# Shaping a nanobody against an archaeal Toprim domain

The target is a Toprim domain-containing protein from Candidatus Pacearchaeota, possibly just one domain of it.

Target sequence: MNEKLLKEMDNAKGYLIIVEGKKDKWALEQLGFRNIFVIHETGKSLGEKIEQIQQICSKKDKACILTDFDKKGKQMYLLLKSKLNESGVRMYNTLRNSLLKERISHIEGLYKYMEKQEEKNETRRNNS

The site is mostly helical. It takes in the target's E3, D10 and K13 near the N-terminus, the stretch from Q30 to R34, and an acidic helix running from Y111 to N126.

Starting nanobody: QVQLQESGGGSVQAGGSLKLSCAASGRTSSIVAMGWFRQAPGQDREFVATIHYGGKTYYADSVKGRFTISRDNAKNTGYLQMNSLKPEDTAVYYCAAGRRLRLRGPSDADYWGQGTQVTVSS

Here is the predicted structure of the unmutated complex.
């Protein structure tokens, strides 16, 4: 099992997690994440969403941007990172970087990915 | 950093029911899976049931259909409803919790409770 990834996910649970849509939120909730902001909300501008995130993130809290790793998701990540930095919101990037290295393309699939990884690891323990 | 406290154990006649509770405190955001194991004298701890944060459940074959695991995420508390109890269910029941989705063996647990005795008389 990848203990580093488990630790990074555990650390991230103390921060505000920013995702694209409700399916991403559902996937992360299955993994125990509780503080999740969904960026694709109707009726609000990007500026309003940045203000909401800033209000949620106290001086002690950081934001963790978990948009997808396809072209659109990477563009959203860069935009959010820039705007949140300008607003004084601190970033936790460790988990996103680790998920990229795991070649995960979409956050909504993370729950199933982790399920498969744990099945793989269980098989190895049984064979050792 | 996480403490688990079991309650609800006791003695009951065969065919009876008991409900165990497991209250988690401390850094409860670390908990993805909660579960129950049991240990009879002279035996290894054996898996009973597990439930993850999203509500998916798994049971040992020996208890399936008789036991129901649940959790209240707002209260950070897990429950094990044990119906149709048999003398062979007599054991110390341990609450366990982990940072992983699967909690099927003792090595999967990151946190353990102290145990609560369940005794089923014939």

Numbering is sequential along each chain, with no antibody scheme. Every structure and outcome here is a computational prediction, and none comes from an assay. Each mutant carries swaps in the nanobody and is compared with the baseline, the best design so far.

## CDR3 and the surrounding loops

Tighter or looser binding after R100L+L101K?

Result: Much looser, by prediction. In the baseline, CDR3's R100 forms a salt bridge with the target's E3, while L101 nestles among the target's L31, Y111, M114, E115 and E118. The mutant cannot be placed reliably. Losing the charge pair or pushing lysine into a partly greasy patch could each be responsible.

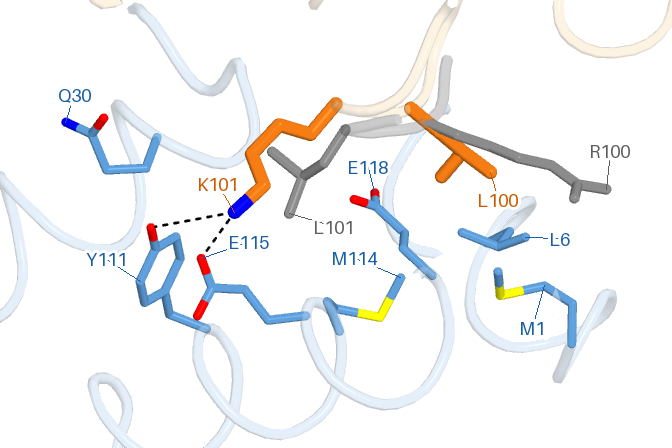
R100L+L101K near the target's M1, Y111, M114 and E118, with old side chains gray, new ones orange and target residues blue. The close-ups each come from a single predicted structure, whose polar contacts are dashed; the description keeps to bonds found in a majority of the models.

Does S107I improve binding, or is it a liability?

Result: Neither; it's predicted to be neutral. CDR3's S107 only grazes the target's R125, and isoleucine finds no lasting partner, so little seems to be at stake. The baseline stays.

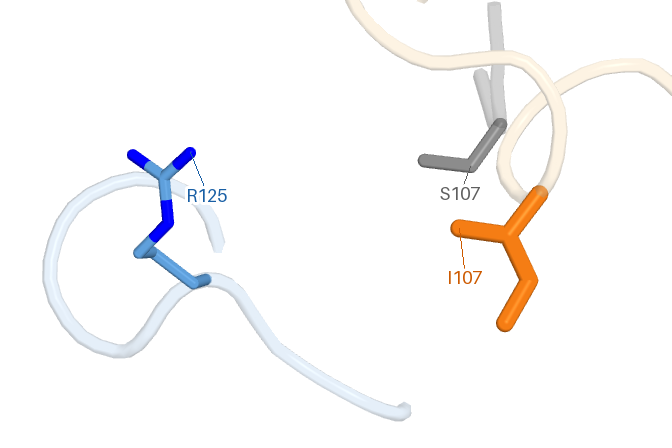
S107I beside the target's R125.

True or false: G54R+S107R strengthens binding to the target.

Result: False; predicted binding is essentially unchanged. CDR2's R54 reaches the target's Q30 and pairs with E29, while R107 merely brushes R125. The binder's H52 loses its hydrogen bond to the target's Y111, so gains and losses may cancel. Neither swap is kept.

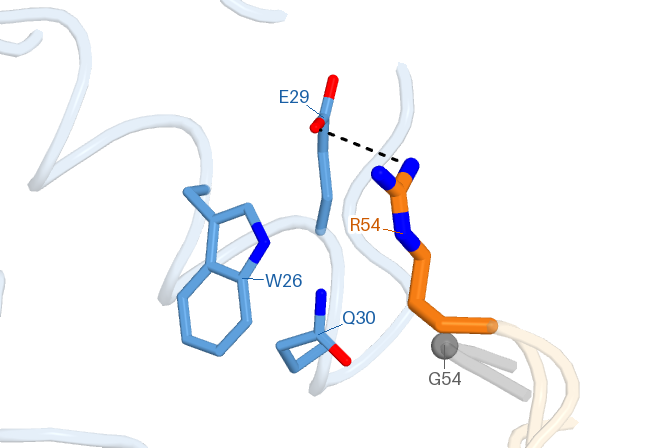
G54R with the target's W26, E29 and Q30.

Tighter or looser binding after T28Q+L101N?

Result: Far looser in the model, with no dependable pose. CDR1's T28 hardly meets the target's R34 in the baseline, so suspicion falls on L101N. Asparagine is close to leucine in size, but its polar amide is a poor partner for the target's L31 and M114.

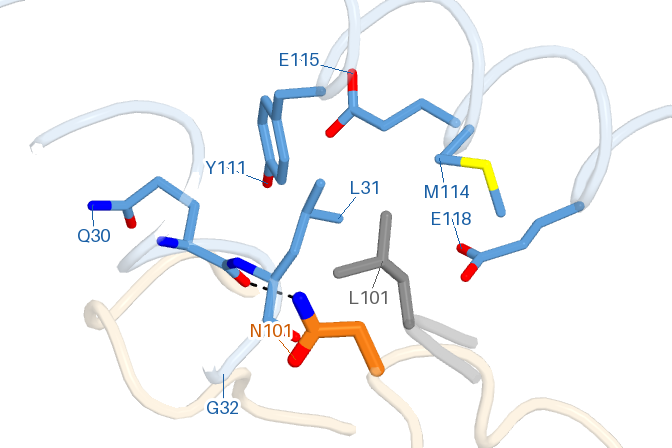
L101N among the target's L31, Y111, M114 and E118.

Does R100Q improve binding, or is it a liability?

Result: It's a predicted liability. The binder's R100 lies along the target's M1 and E118 and pairs with E3. Shorter, neutral glutamine leaves the pose uncertain. Arginine's reach and charge apparently outweigh any repulsion from the target's nearby R125.

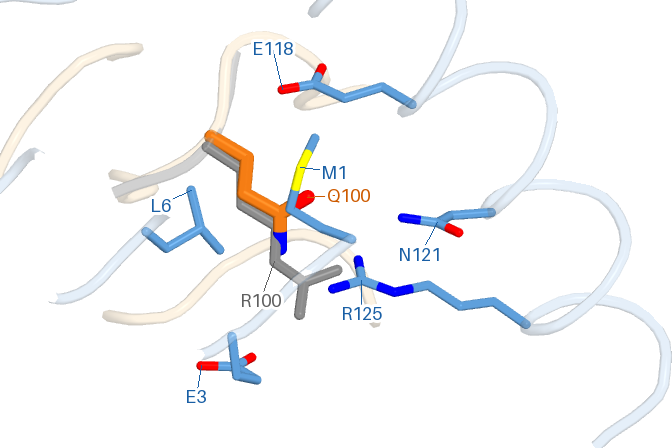
R100Q near the target's M1, E3, E118 and R125.

## From CDR2 across the acidic helix

True or false: Y53P+R102N strengthens binding to the target.

Result: True, predicted binding improves, and this becomes the baseline. CDR2's Y53 lies across the target's E29, G32 and R34, whereas compact proline settles against Q30 and G32. In CDR3, N102 trades arginine's salt bridges to the target's E119 and E122 for contact with E118 and a hydrogen bond to E122. Smaller residues may seat the loops better, though neither swap can be credited alone.

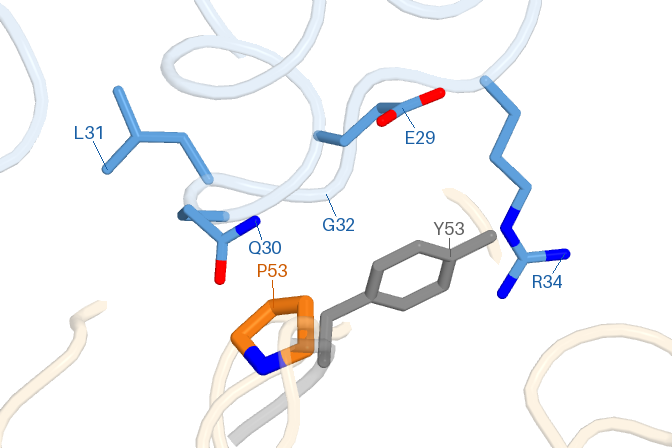
Y53P against the target's E29, Q30, G32 and R34.

Tighter or looser binding after L101R?

Result: Much looser, the prediction says, and no reliable pose emerges. This swap isolates the binder's L101. Although the target's E115 and E118 are close, arginine cannot stand in for it, which suggests that the fit against L31, Y111 and M114 matters more than complementary charge.

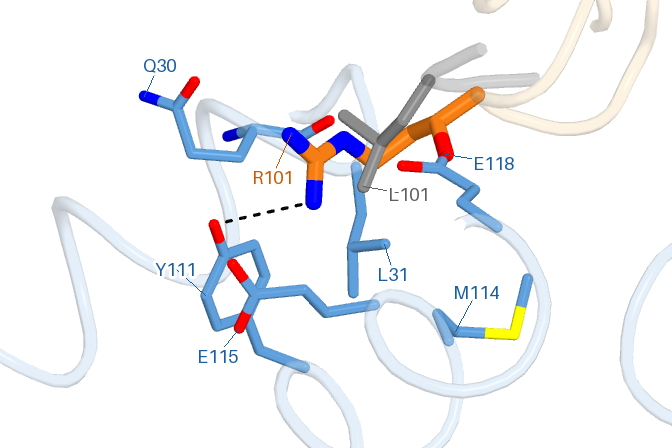
L101R among the target's L31, Y111, M114, E115 and E118.

Does S30R+L101G improve binding, or is it a liability?

Result: It's a severe liability in the model, which cannot settle on a pose. CDR1 gives up the serine that hydrogen-bonds to the target's D10. Glycine removes the side chain facing the target's L31 and M114 and probably loosens CDR3. Both could contribute.

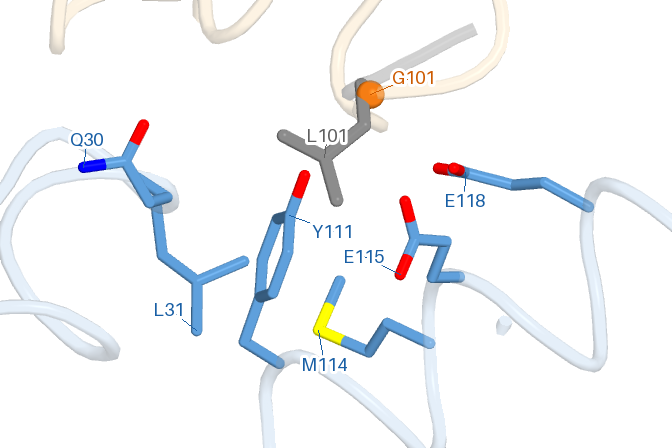
L101G facing the target's L31, Y111 and M114.

True or false: R27H+R99H strengthens binding to the target.

Result: False; predicted binding gets weaker. CDR1's R27 loses its salt bridge to the target's D10, and CDR3's R99 its light touch on E3 and L6. Neither histidine holds a contact, and the binder's S30 also lets go of D10. Histidine, shorter and mostly uncharged, seems ill suited to this acidic edge.

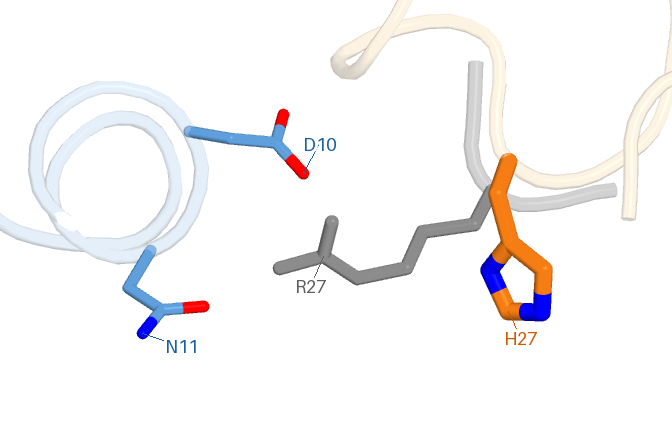
R27H beside the target's D10 and N11.

Tighter or looser binding after H52R?

Result: Tighter, by prediction, making this the baseline. CDR2's R52 preserves histidine's hydrogen bond to the target's Y111 and adds a salt bridge to E115, a plausible source of the gain. The binder's R100 also no longer sits close to the target's like-charged R125.

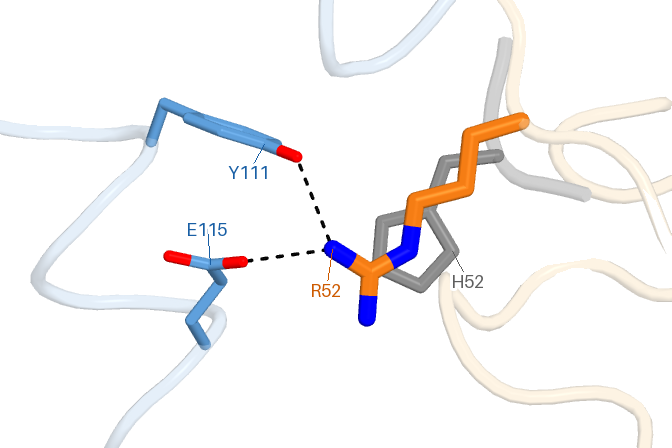
H52R with the target's Y111 and E115.

## CDR1, CDR2 and the central patch

Does S29N+L101Y improve binding, or is it a liability?

Result: It's a major predicted liability, leaving no trustworthy pose. CDR1's S29 only skims the target's K13 in the baseline, so L101Y is the likelier cause. Tyrosine is largely hydrophobic, but its broad ring and hydroxyl may not fit where leucine does.

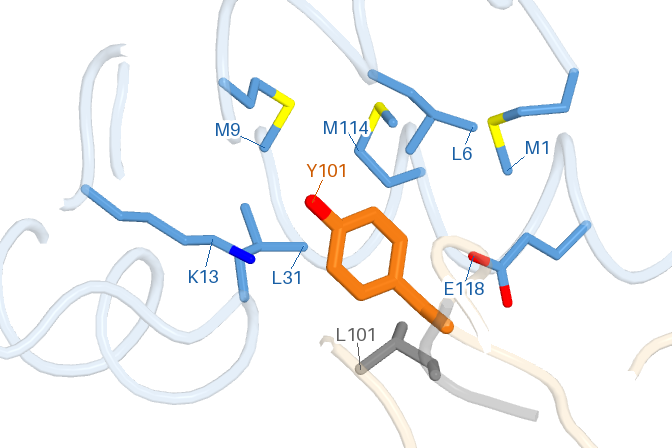
L101Y near the target's L6, L31, M114 and E118.

True or false: V32I+P53Y strengthens binding to the target.

Result: False; modelled binding gets much weaker. CDR1's I32 presses closer to the target's L31, and the restored Y53 spreads over E29, Q30, G32 and R34. Yet hydrogen bonds vanish between the binder's S30 and the target's D10, and between framework N73 and the target's R34. The added bulk may shift the nanobody, though these contacts don't fully explain so large a drop.

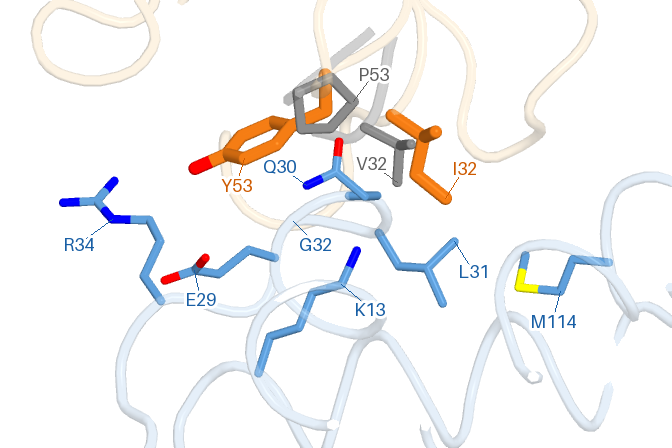
V32I+P53Y around the target's Q30, L31, G32 and R34.

Tighter or looser binding after S29R+S30Y?

Result: Looser, as computed. In CDR1, R29 reaches the target's G14, but Y30 cannot keep serine's hydrogen bond to D10. The binder's R27 loses D10 too, and its L101 slips off the target's M114. CDR3's R99 and R100 pair with D10 instead, apparently without making up the loss.

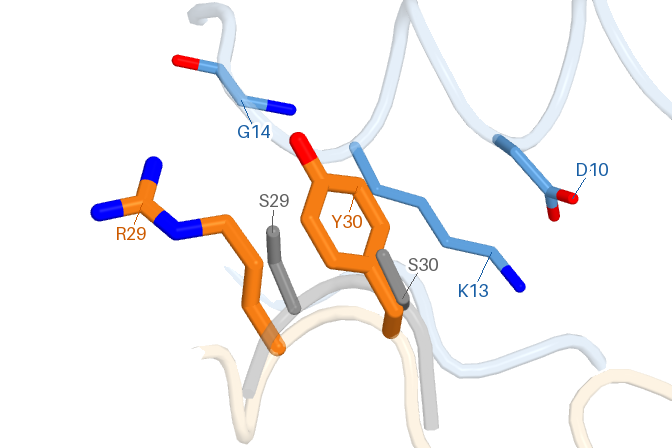
S29R+S30Y near the target's D10, K13 and G14.

Does G54R improve binding, or is it a liability?

Result: It's a liability in this prediction. Where the binder's glycine just brushes the target's Q30, arginine rests against it and forms a salt bridge with E29. These contacts look favorable and don't explain the decline.

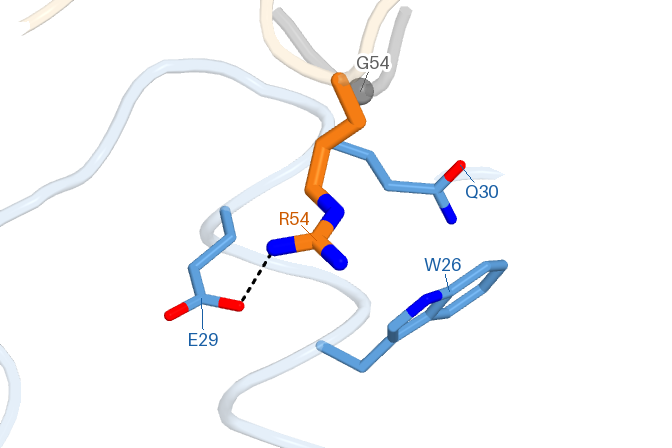
G54R alongside the target's W26, E29 and Q30.

True or false: S29R strengthens binding to the target.

Result: False; computed binding is essentially unchanged, so the baseline stays. The binder's R29 lies against the target's K13 and G14, while its R27 exchanges a hydrogen bond to D10's backbone for one to N11. This points to S30Y as the trouble in S29R+S30Y.

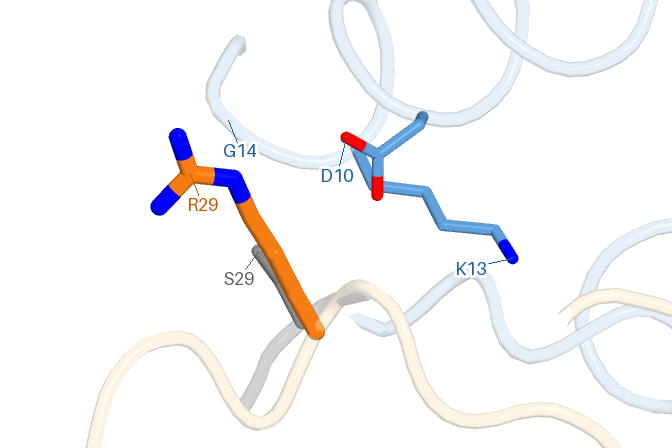
S29R near the target's D10, K13 and G14.

## The flanks of the site

Tighter or looser binding after R27D+N102Y?

Result: Far looser, by prediction, with no credible pose. Aspartate replaces CDR1's salt bridge to the target's D10 with a likely repulsion. Tyrosine adds bulk where CDR3's backbone hydrogen-bonds to the target's E118. Their effects can't be separated.

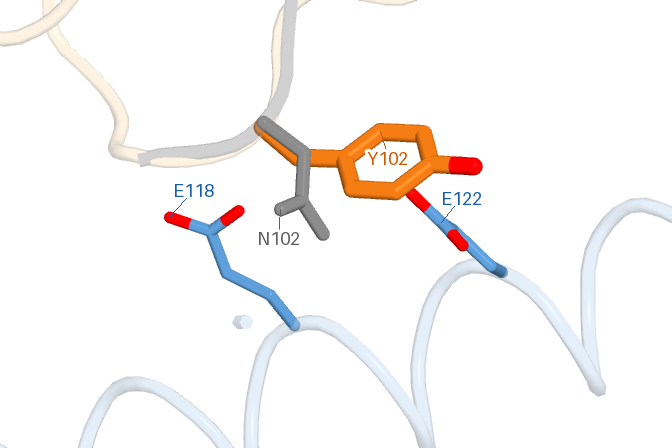
N102Y laid onto the baseline's pose, beside the target's E118 and E122.

Does G54R+G105R improve binding, or is it a liability?

Result: It improves predicted binding and becomes the baseline. CDR3's G105 has no stable partner, but arginine pairs with the target's E122, hydrogen-bonds to N126 and lies along R125 despite their like charges. CDR2's R54 now faces the target's Q30 and Y111, bonding to Y111 through a backbone hydrogen bond as R52 loses its own bond there. Since G54R alone scores worse, G105R probably drives the gain or enables this rearrangement.

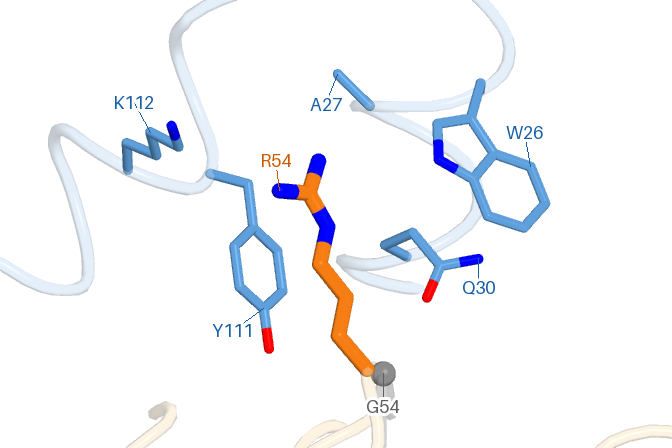
G54R near the target's W26, Q30 and Y111, with the old binder laid onto the new pose.

True or false: S29F+N102V strengthens binding to the target.

Result: False; predicted binding gets much weaker. CDR1's F29 retains serine's contact with the target's K13 but loses R34. CDR3's V102 still touches the target's E118 but cannot hydrogen-bond to E122, and the binder's R100 draws away from E118. Hydrophobic side chains may suit these charged surroundings poorly, though neither swap is tested alone.

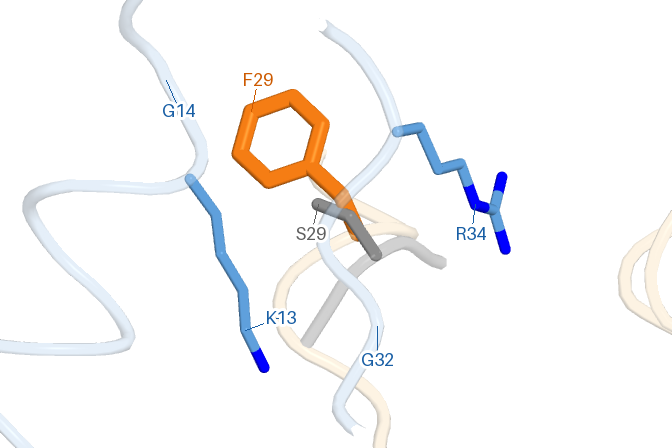
S29F beside the target's K13, G14, G32 and R34.

## The whole interface

The best design carries H52R+Y53P+G54R+R102N+G105R. It has a confidently modelled interface and is predicted to bind far better than the starting nanobody.

Final sequence: QVQLQESGGGSVQAGGSLKLSCAASGRTSSIVAMGWFRQAPGQDREFVATIRPRGKTYYADSVKGRFTISRDNAKNTGYLQMNSLKPEDTAVYYCAAGRRLNLRRPSDADYWGQGTQVTVSS

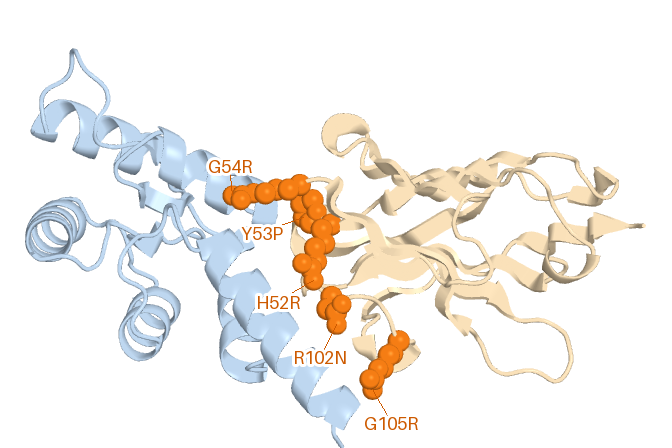
The final complex, with the target pale blue, the binder pale orange and side chains that differ from the start as orange spheres.

What does this target want? Above all, the predictions favor leucine at binder position 101, against the target's Y111 and M114. Every mutant that replaces it, whether with a charged, polar, aromatic or minimal residue, fares far worse.

Around that leucine, they favor arginines that reach acidic target residues: R52 for E115 and E119, R100 for E3 and E118, and R27 for D10, backed by the small hydrogen-bonding S30. Compact P53 and polar N102 are favored as a pair, as are R54 and R105. Binder position 107 appears to matter little.

The predictions argue against removing the positive charges that face the target's D10 and E3, adding bulk at binder position 30 or at 32 and 53 together, and assuming that an extra salt bridge always helps.